Mutations in a minibinder designed against an Actinomycetes ester cyclase

Target ester cyclase sequence: MNLLEQKYERWNSRDFEGAAACYTEDGTHHDQTLGLTWTPKEFAEFTKLMFDVIPELRFEIVHSFQTDSYVAGELVMYGRFENDIGDVKATGKPLKVHVATFGEIRDGKIHRMTDYYNKLELTGEA

Starting binder sequence: DDDDDDDDDAIKAMAQLFAVFLLLIKVSDRVDQNFLQEVMKEAMKVFKDPDTDEDDRKDVMKKVTKIQKALDNDDDDVEEEVEDLLDLLKKLQ

Structure prediction before any mutation:
């Protein structure tokens, strides 16, 4: 199992600390759309929020590959968003967000990873 | 069954924080990424702070709604409204 597969298996099992442990201690995770840089701990906290508020949230890996220095993949984020979630207005349709992710590996762990995604699929405007 | 009120408040707070995230995604082409990152980081702090009450969260959500309306109307002041949201978040800390 490559690092991407390990990370998303742990996320889907709600093992957010285990997913964060896939990163080096000084590693970073990047959201390209917002220009956000997270520490692994910060990203785990945000990921936990997403799993807590989005019913049936899960990630599926479509393709992935890893070399000694890089890991990359194509994945889809699924979830239920037909109904409002508290004050968050529903999109009227389920979530299905295509994501590309690219990471650098150091010392057998993710040192820097960046997500690219279709923001209109996330907001329900696609 | 009234013990569910605490769980409901926590879920509502996290949903509100997710609403902030979605708003930032919606305005990401209109706002400097430094502001987007700062708002998201500050919102994480505010909504996770146990001293932040429901009234504080409602004040944040009013700003979110105002920004959403500005975006819907294609108003030129969306970035200024996001800066006002950031100011509010910093004040609540």
């Amino acid at each position: 199992m490559n690092l991407l597969e390990q990370k998303y298996e742990r996320w889907n099992s709600r093992d957010f600390e285990g997913a964060a442990a896939c990163y080096t201690e000084d590693g970073t995770h990047h959201d390209q759309t917002l220009g956000l840089t997270w520490t692994p701990k910060e990203f785990a906290e945000f990921t936990k929020l997403m799993f807590d508020v989005i019913p049936e949230l899960r990630f599926e890996i479509v393709h992935s590959f890893q070399t000694d220095s890089y890991v990359a993949g194509e994945l889809v984020m699924y979830g239920r968003f037909e109904n409002d979630i508290g004050d968050v207005k529903a999109t009227g349709k389920p979530l299905k967000v295509h994501v590309a992710t690219f990471g650098e590996i150091r010392d057998g762990k993710i040192h820097r990873m960046t997500d690219y995604y279709n923001k209109l699929e996330l907001t329900g405007e696609a | 069954d009234d013990d569910d009120d605490d769980d409901d408040d926590a879920i509502k707070a996290m949903a509100q924080l997710f609403a902030v995230f979605l708003l930032l995604i919606k305005v990401s082409d209109r706002v400097d990424q430094n502001f987007l990152q700062e708002v998201m980081k500050e919102a994480m702090k505010v909504f996770k702070d146990p001293d932040t009450d429901e009234d504080d969260r409602k004040d944040v959500m009013k700003k979110v709604t105002k920004i959403q309306k500005a975006l819907d109307n294609d108003d030129d002041d969306v970035e200024e409204e996001v800066e006002d949201l950031l100011d509010l978040l910093k004040k609540l800390q």

All structures and binding outcomes described here were computed from predicted interfaces, and none was measured.

Round 1. The starting binder, serving as the parent sequence, received Lys26→Arg, Gln33→Met and Gln93→Arg, and predicted binding was greatly reduced. In helix 2, Gln33 had hydrogen-bonded to the backbone of target Gln32 and Thr33, which the nonpolar methionine side chain could not do. That loss may have outweighed a new salt bridge from Arg26, in helix 1, to target Glu125. Position 93 had no lasting target contact in either form.

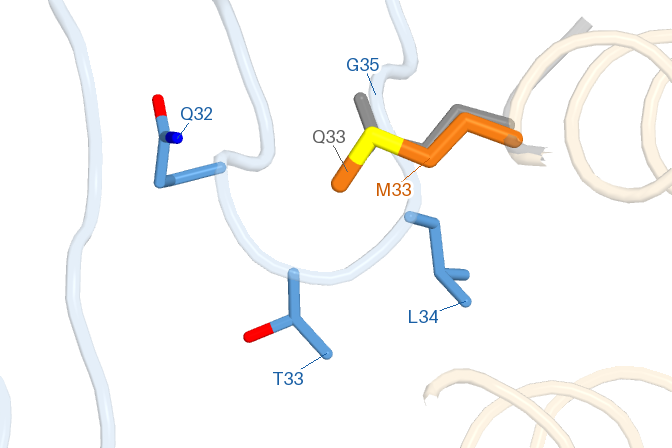
Gln33→Met beside target Gln32, Thr33, Leu34 and Gly35, with the old side chain in gray, the new one in orange and target residues in blue. These views use one predicted model apiece and draw its polar contacts as dashes; only those that persist from model to model count as bonds in the text.

Round 2. Lys12→Asn, Ala19→Tyr and Leu24→Met, all in helix 1, made the binder far less likely to bind, by the model. Lys12 and Ala19 had only grazed target Asp87 and Val88, respectively, while Leu24 had rested on target Leu34. The much larger tyrosine may have crowded the target loop, but the variant could not be placed reliably, so the cause remained unknown.

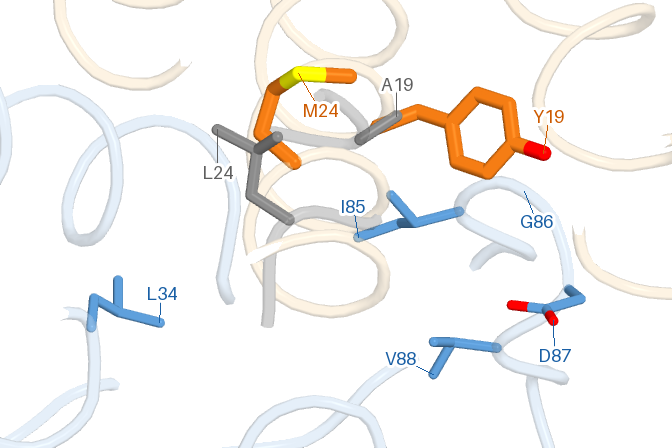
Ala19→Tyr and Leu24→Met with target Leu34 and the loop from Ile85 to Val88.

Round 3. With Ile11→Leu, Ala15→Lys and Gln33→Lys, predicted binding improved. Leu11 brushed target Asp52 and Val53, where isoleucine had made no stable contact. Position 15 shifted from target Ile85 to Val53, consistent with lysine's long carbon chain serving as a packing surface. Lys33 kept the hydrogen bond to the backbone of target Gln32, though not Thr33, and still lay against Leu34 and Gly35. The contributions could not be separated, and all three mutations entered the parent sequence.

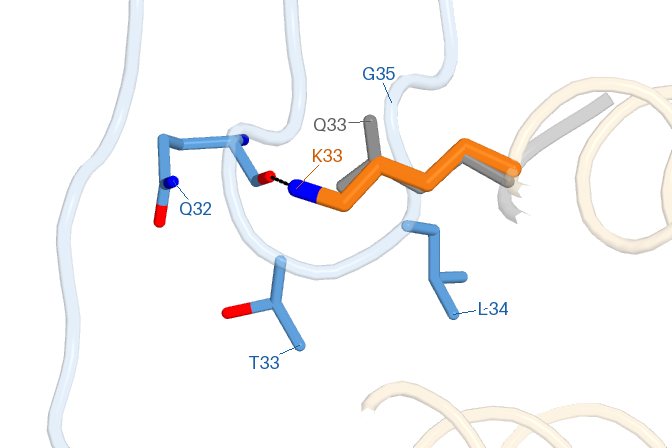
Gln33→Lys beside target Gln32, Thr33, Leu34 and Gly35.

Round 4. Leu11→Trp, Phe21→Leu and Lys41→Tyr sharply reduced predicted binding. Phe21, in helix 1, had spanned target Leu34, Phe46 and Leu122, whereas the smaller leucine reached only Phe46. In helix 2, Tyr41 gave up lysine's salt bridge to target Glu42 and its hydrogen bond to the Thr37 backbone. Both losses plausibly mattered more than the packing Trp11 gained on target Val53.

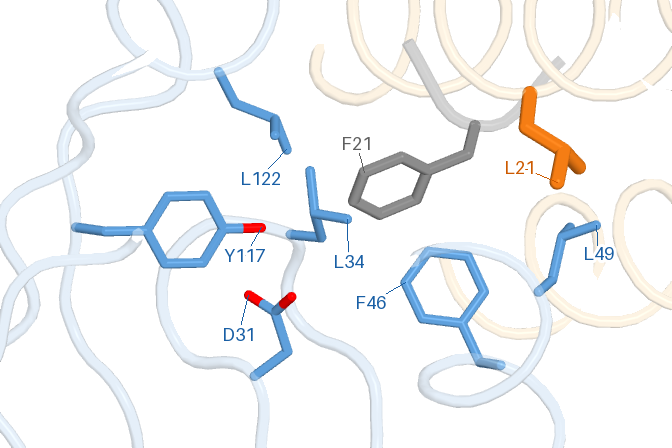
Phe21→Leu among target Leu34, Phe46, Leu49, Tyr117 and Leu122.

Round 5. The pair Phe18→Leu and Gln37→Pro left the binder much less likely to bind, by the model. Leu18, in helix 1, retained target Val53, Ile54 and Ile85 but fell short of Met50, suggesting that it underfilled this hydrophobic site. Pro37 lost glutamine's hydrogen bond to the backbone of target Thr37. Proline may also have strained helix 2, where binder Lys33 and Met40 both lost packing.

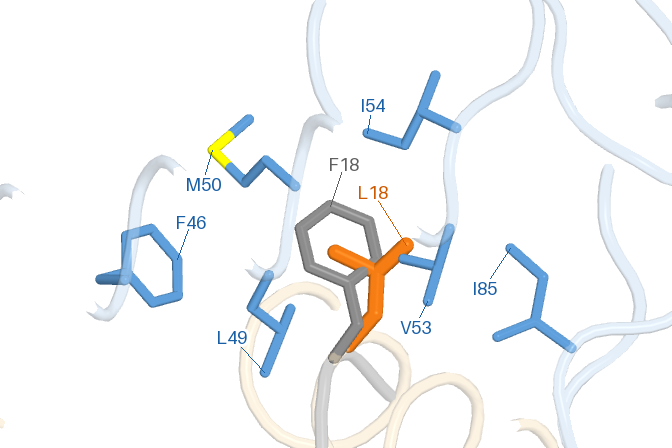
Phe18→Leu among target Phe46, Leu49, Met50, Val53, Ile54 and Ile85.

Round 6. Ala19→Gln, Leu22→Phe and Leu36→Val reduced predicted binding. Gln19 added target Gly86 to an existing contact with Ile85, and Phe22 exchanged target Leu122 for Val88 and Thr123. The shorter Val36 kept only a glancing contact with target Leu34. Binder Ile25 and Lys26 also lost packing, so the added bulk in helix 1 may have unsettled its fit.

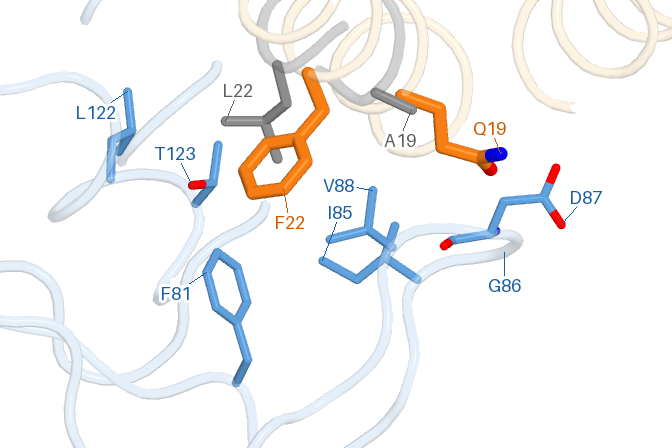
Leu22→Phe and Ala19→Gln near target Phe81, Ile85, Gly86, Val88, Leu122 and Thr123.

Round 7. After Lys33→Ile and Gln37→Trp, predicted binding fell steeply. The new side chains packed against the target, Ile33 on Leu34 and Trp37 on Leu36 and Trp38, but the hydrogen bonds to the backbone of target Gln32 and Thr37 were gone. Exposed backbone along this stretch of the target appeared to need polar partners, which extra hydrophobic surface could not replace.

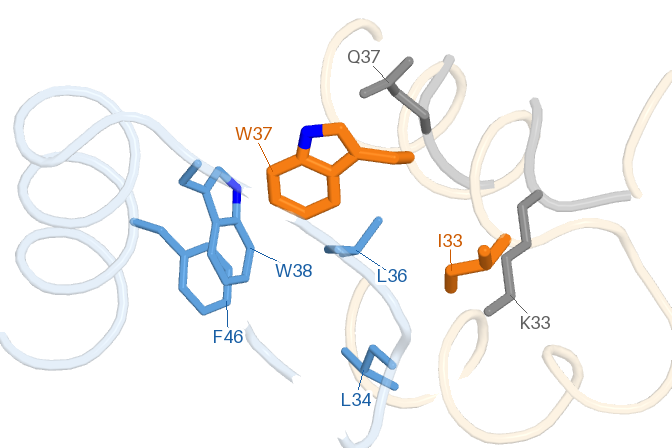
Gln37→Trp and Lys33→Ile near target Leu34, Leu36, Trp38 and Phe46, with the old binder superposed on the new pose.

Round 8. Gln37→His was combined with Asp59→Ala, and predicted binding was strongly reduced. His37 lay against target Leu36 and Thr37 but did not reproduce the hydrogen bond to the Thr37 backbone, perhaps because its rigid ring could not adopt the geometry. Position 59, in helix 3, made no persistent target contact before or after. Histidine was therefore the likelier cause, although an effect of Ala59 on the binder's fold was not excluded.

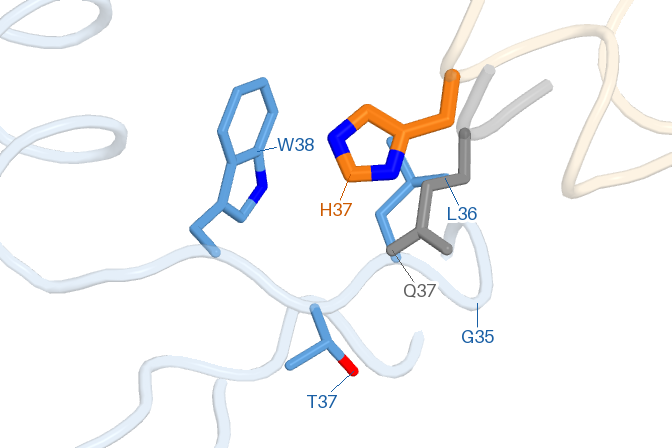
Gln37→His beside target Gly35, Leu36, Thr37 and Trp38.

Round 9. A variant carrying Phe18→Asn, Leu22→Ile and Ile25→Val was far less likely to bind, by the model. Small, polar Asn18 kept target Val53 but lost Met50, Ile54 and Ile85, probably leaving hydrophobic surface poorly covered. Val25 no longer reached target Thr33 or Tyr117 and lost the hydrogen bond from its own backbone to Lys119. Ile22 gained target Ile85 and Thr123, evidently without making up the difference.

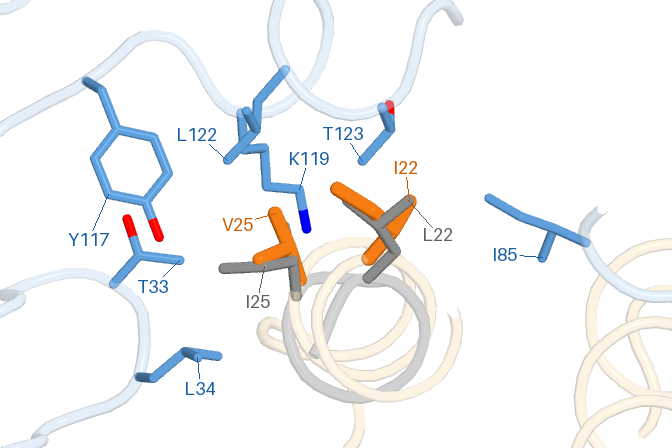
Ile25→Val and Leu22→Ile near target Thr33, Leu34, Ile85, Tyr117, Lys119, Leu122 and Thr123.

Round 10. Phe21→Ile together with Ile25→Gln caused a large drop in predicted binding. The original residues, one helical turn apart, had both covered target Leu34 and Leu122. Shrinking one and making the other polar may have disrupted this shared hydrophobic patch, but no dependable pose was obtained in which to examine the new contacts.

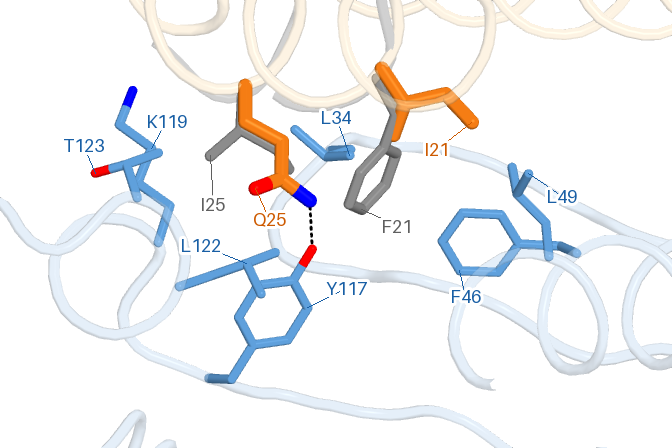
Ile25→Gln and Phe21→Ile with target Leu34, Phe46, Tyr117, Lys119, Leu122 and Thr123.

Round 11. Lys15→Ala, Met40→Lys and Lys48→Leu greatly reduced predicted binding. Lys40, in helix 2, gained a salt bridge to target Glu42 and a hydrogen bond to the Thr37 backbone, but lost methionine's contact with Phe46. This suggested that covering the aromatic ring was worth more than the new polar bonds. However, Ala15 also made only faint contact with target Val53, and Leu48 lost a marginal one with target Glu45.

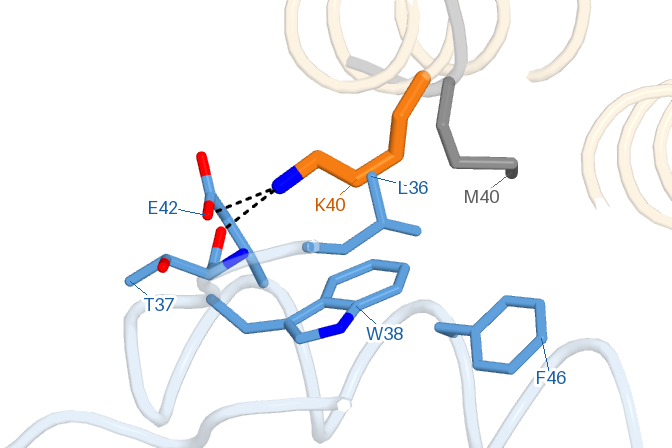
Met40→Lys among target Leu36, Thr37, Trp38, Glu42 and Phe46.

Round 12. With Asp29→Tyr, Lys41→Phe and Gln68→Tyr, the binder was much less likely to bind, by the model. Asp29, in the loop after helix 1, had formed a salt bridge with target Lys119, which tyrosine merely grazed. Phe41 stayed on target Trp38 but could bond to neither Glu42 nor the Thr37 backbone. New packing of Tyr68, in helix 3, on target Val88 apparently did not offset the lost charge pairs.

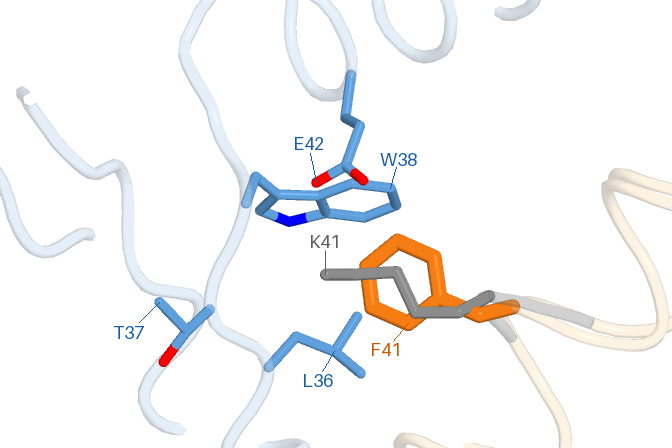
Lys41→Phe beside target Leu36, Thr37, Trp38 and Glu42.

Round 13. Lys26→Glu and Lys41→Tyr lowered predicted binding. Glu26 still touched target Thr123 but placed a negative charge near Glu125. Tyr41 hydrogen-bonded to the backbone of target Thr37, yet lost the Glu42 salt bridge and the packing on Leu36 and Trp38. Binder Gln37 lost its own bond to that backbone. Charge repulsion and a looser helix 2 could each have contributed.

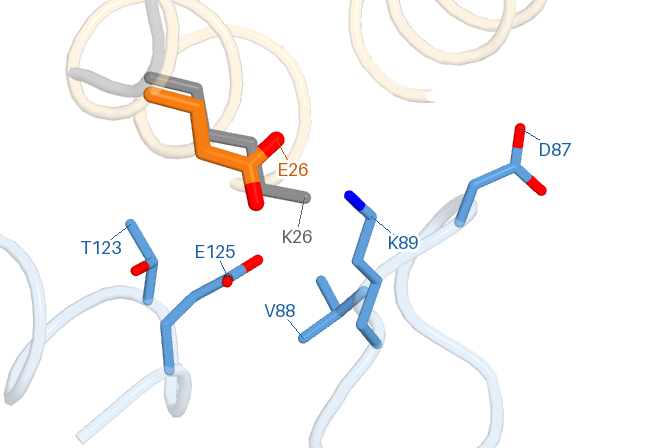
Lys26→Glu near target Asp87, Val88, Lys89, Thr123 and Glu125.

Round 14. Met14→Lys and Gln37→Glu made the binder more likely to bind, by the model. Lys14, in helix 1, preserved methionine's packing on target Leu49 and Asp52 and added a salt bridge to Asp52, despite the like charge of nearby target Lys48. Glu37, close to glutamine in shape, kept both the contact with target Leu36 and the hydrogen bond to the Thr37 backbone. The added salt bridge was a plausible explanation, though neither mutation was tested alone. Both were carried into the parent sequence.

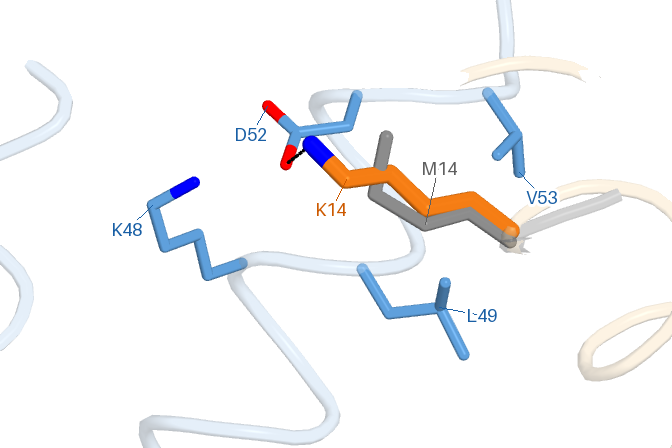
Met14→Lys beside target Lys48, Leu49, Asp52 and Val53.

Round 15. Leu23→Val and Ile25→Ala left predicted binding essentially unchanged. Ala25 kept target Leu34 and the hydrogen bond from its own backbone to Lys119, but gave up packing on Thr33, Tyr117, Lys119, Leu122 and Thr123. Meanwhile, binder Val23 and Leu22 gained target Ile85, and binder Lys15 and Phe18 reached target Asn83. These gains may have compensated, and the full bulk of Ile25 seemed dispensable in this setting. The parent sequence was retained.

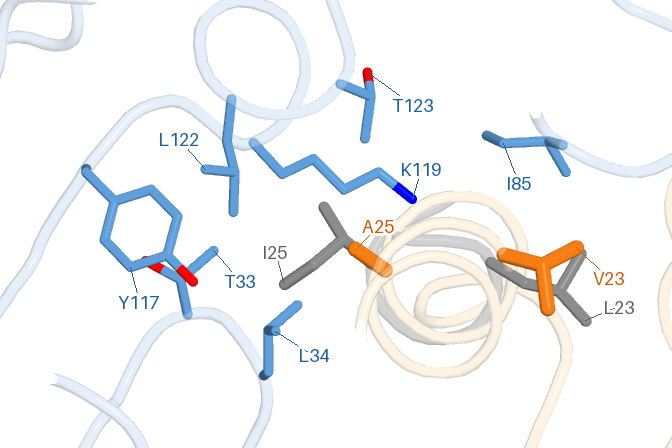
Ile25→Ala and Leu23→Val near target Thr33, Leu34, Ile85, Tyr117, Lys119, Leu122 and Thr123.

Round 16. Lys14→Phe and Lys15→Ala severely reduced predicted binding. In the parent sequence, Lys14 had paired with target Asp52, while Lys15 had paired with target Glu82 and packed on Val53 and Ile85. Neither replacement could form a salt bridge, which may explain the result, although the model found no reliable placement for the variant.

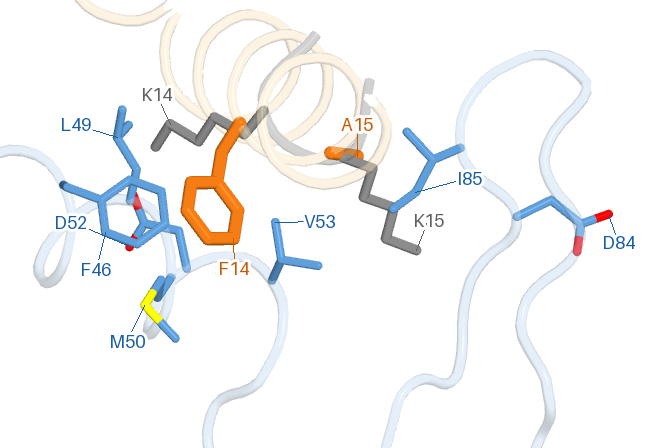
Lys14→Phe and Lys15→Ala with target Phe46, Leu49, Asp52, Val53, Asp84 and Ile85.

Round 17. Following Leu17→Phe and Lys26→Arg, predicted binding was reduced. Both residues gained contacts: Phe17 added target Phe46 to Leu49, and Arg26 formed a salt bridge with target Glu125. However, binder Phe18 lost target Phe46 and binder Leu24 lost target Leu34. The new ring may simply have displaced its neighbor, but the contacts did not clearly account for the decline.

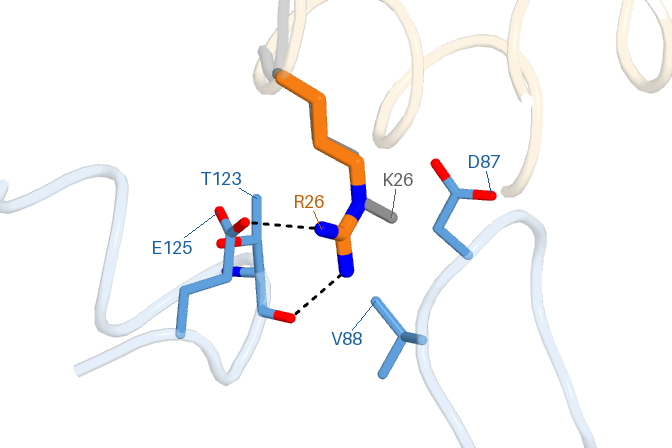
Lys26→Arg near target Asp87, Val88, Thr123 and Glu125.

Round 18. Lys26→Arg with Met40→Val made the binder far less likely to bind, by the model. Val40 kept target Leu36 and Trp38 but, like Lys40 in round 11, missed Phe46, suggesting that this position needed a long nonpolar side chain. Binder Lys15, Phe18 and Leu24 also lost some packing. Arg26 again paired with target Glu125, a salt bridge that never accompanied an improvement.

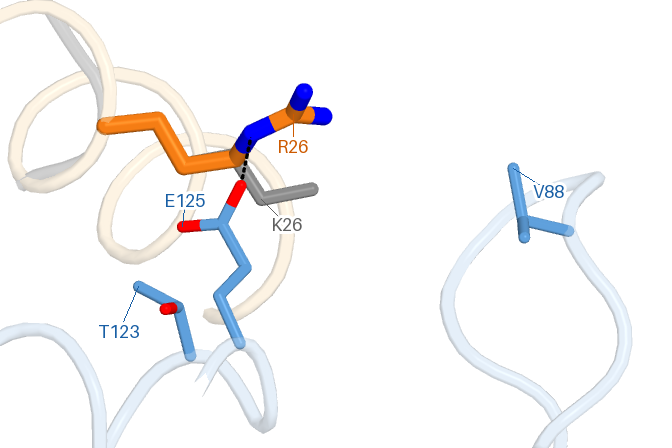
Lys26→Arg beside target Val88, Thr123 and Glu125.

The best design was that of round 14, which carried Ile11→Leu, Met14→Lys, Ala15→Lys, Gln33→Lys and Gln37→Glu. Its predicted binding was greatly improved over the starting binder, and its interface was modelled with confidence.

Final binder sequence: DDDDDDDDDALKAKKQLFAVFLLLIKVSDRVDKNFLEEVMKEAMKVFKDPDTDEDDRKDVMKKVTKIQKALDNDDDDVEEEVEDLLDLLKKLQ

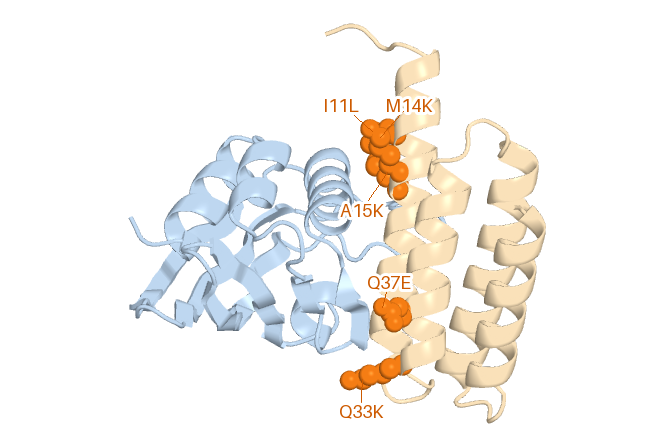
The final complex, with the target in pale blue, the binder in pale orange and side chains that differ from the start as orange spheres.

Because mutations were always combined, preferences at single positions remained inferences. Overall, the predictions favored a hydrophobic core supplied by binder helices 1 and 2. This comprised Phe18 against target Phe46, Leu49, Met50, Val53 and Ile54; Phe21 across target Leu34, Phe46 and Leu122; and Met40 reaching target Leu36, Trp38 and Phe46. Binder Ile25 packed extensively, although alanine was tolerated there alongside Val23.

Around this core, the predictions favored complementary charges, with binder Lys14, Lys15, Asp29 and Lys41 facing target Asp52, Glu82, Lys119 and Glu42, respectively. They also favored flexible polar side chains at binder positions 33 and 37, such as lysine and glutamate, that could hydrogen-bond to the backbone of target Gln32 and Thr37.

The changes to avoid, by the model, were smaller or polar residues at binder positions 18, 21 and 40, aromatic residues in place of the salt-bridging ones, and replacements at 33 or 37 that broke the bonds to the target backbone. At binder position 26, variants with arginine or glutamate all fared worse than their lysine-bearing parents. New contacts rarely appeared to help when they came at the expense of existing ones.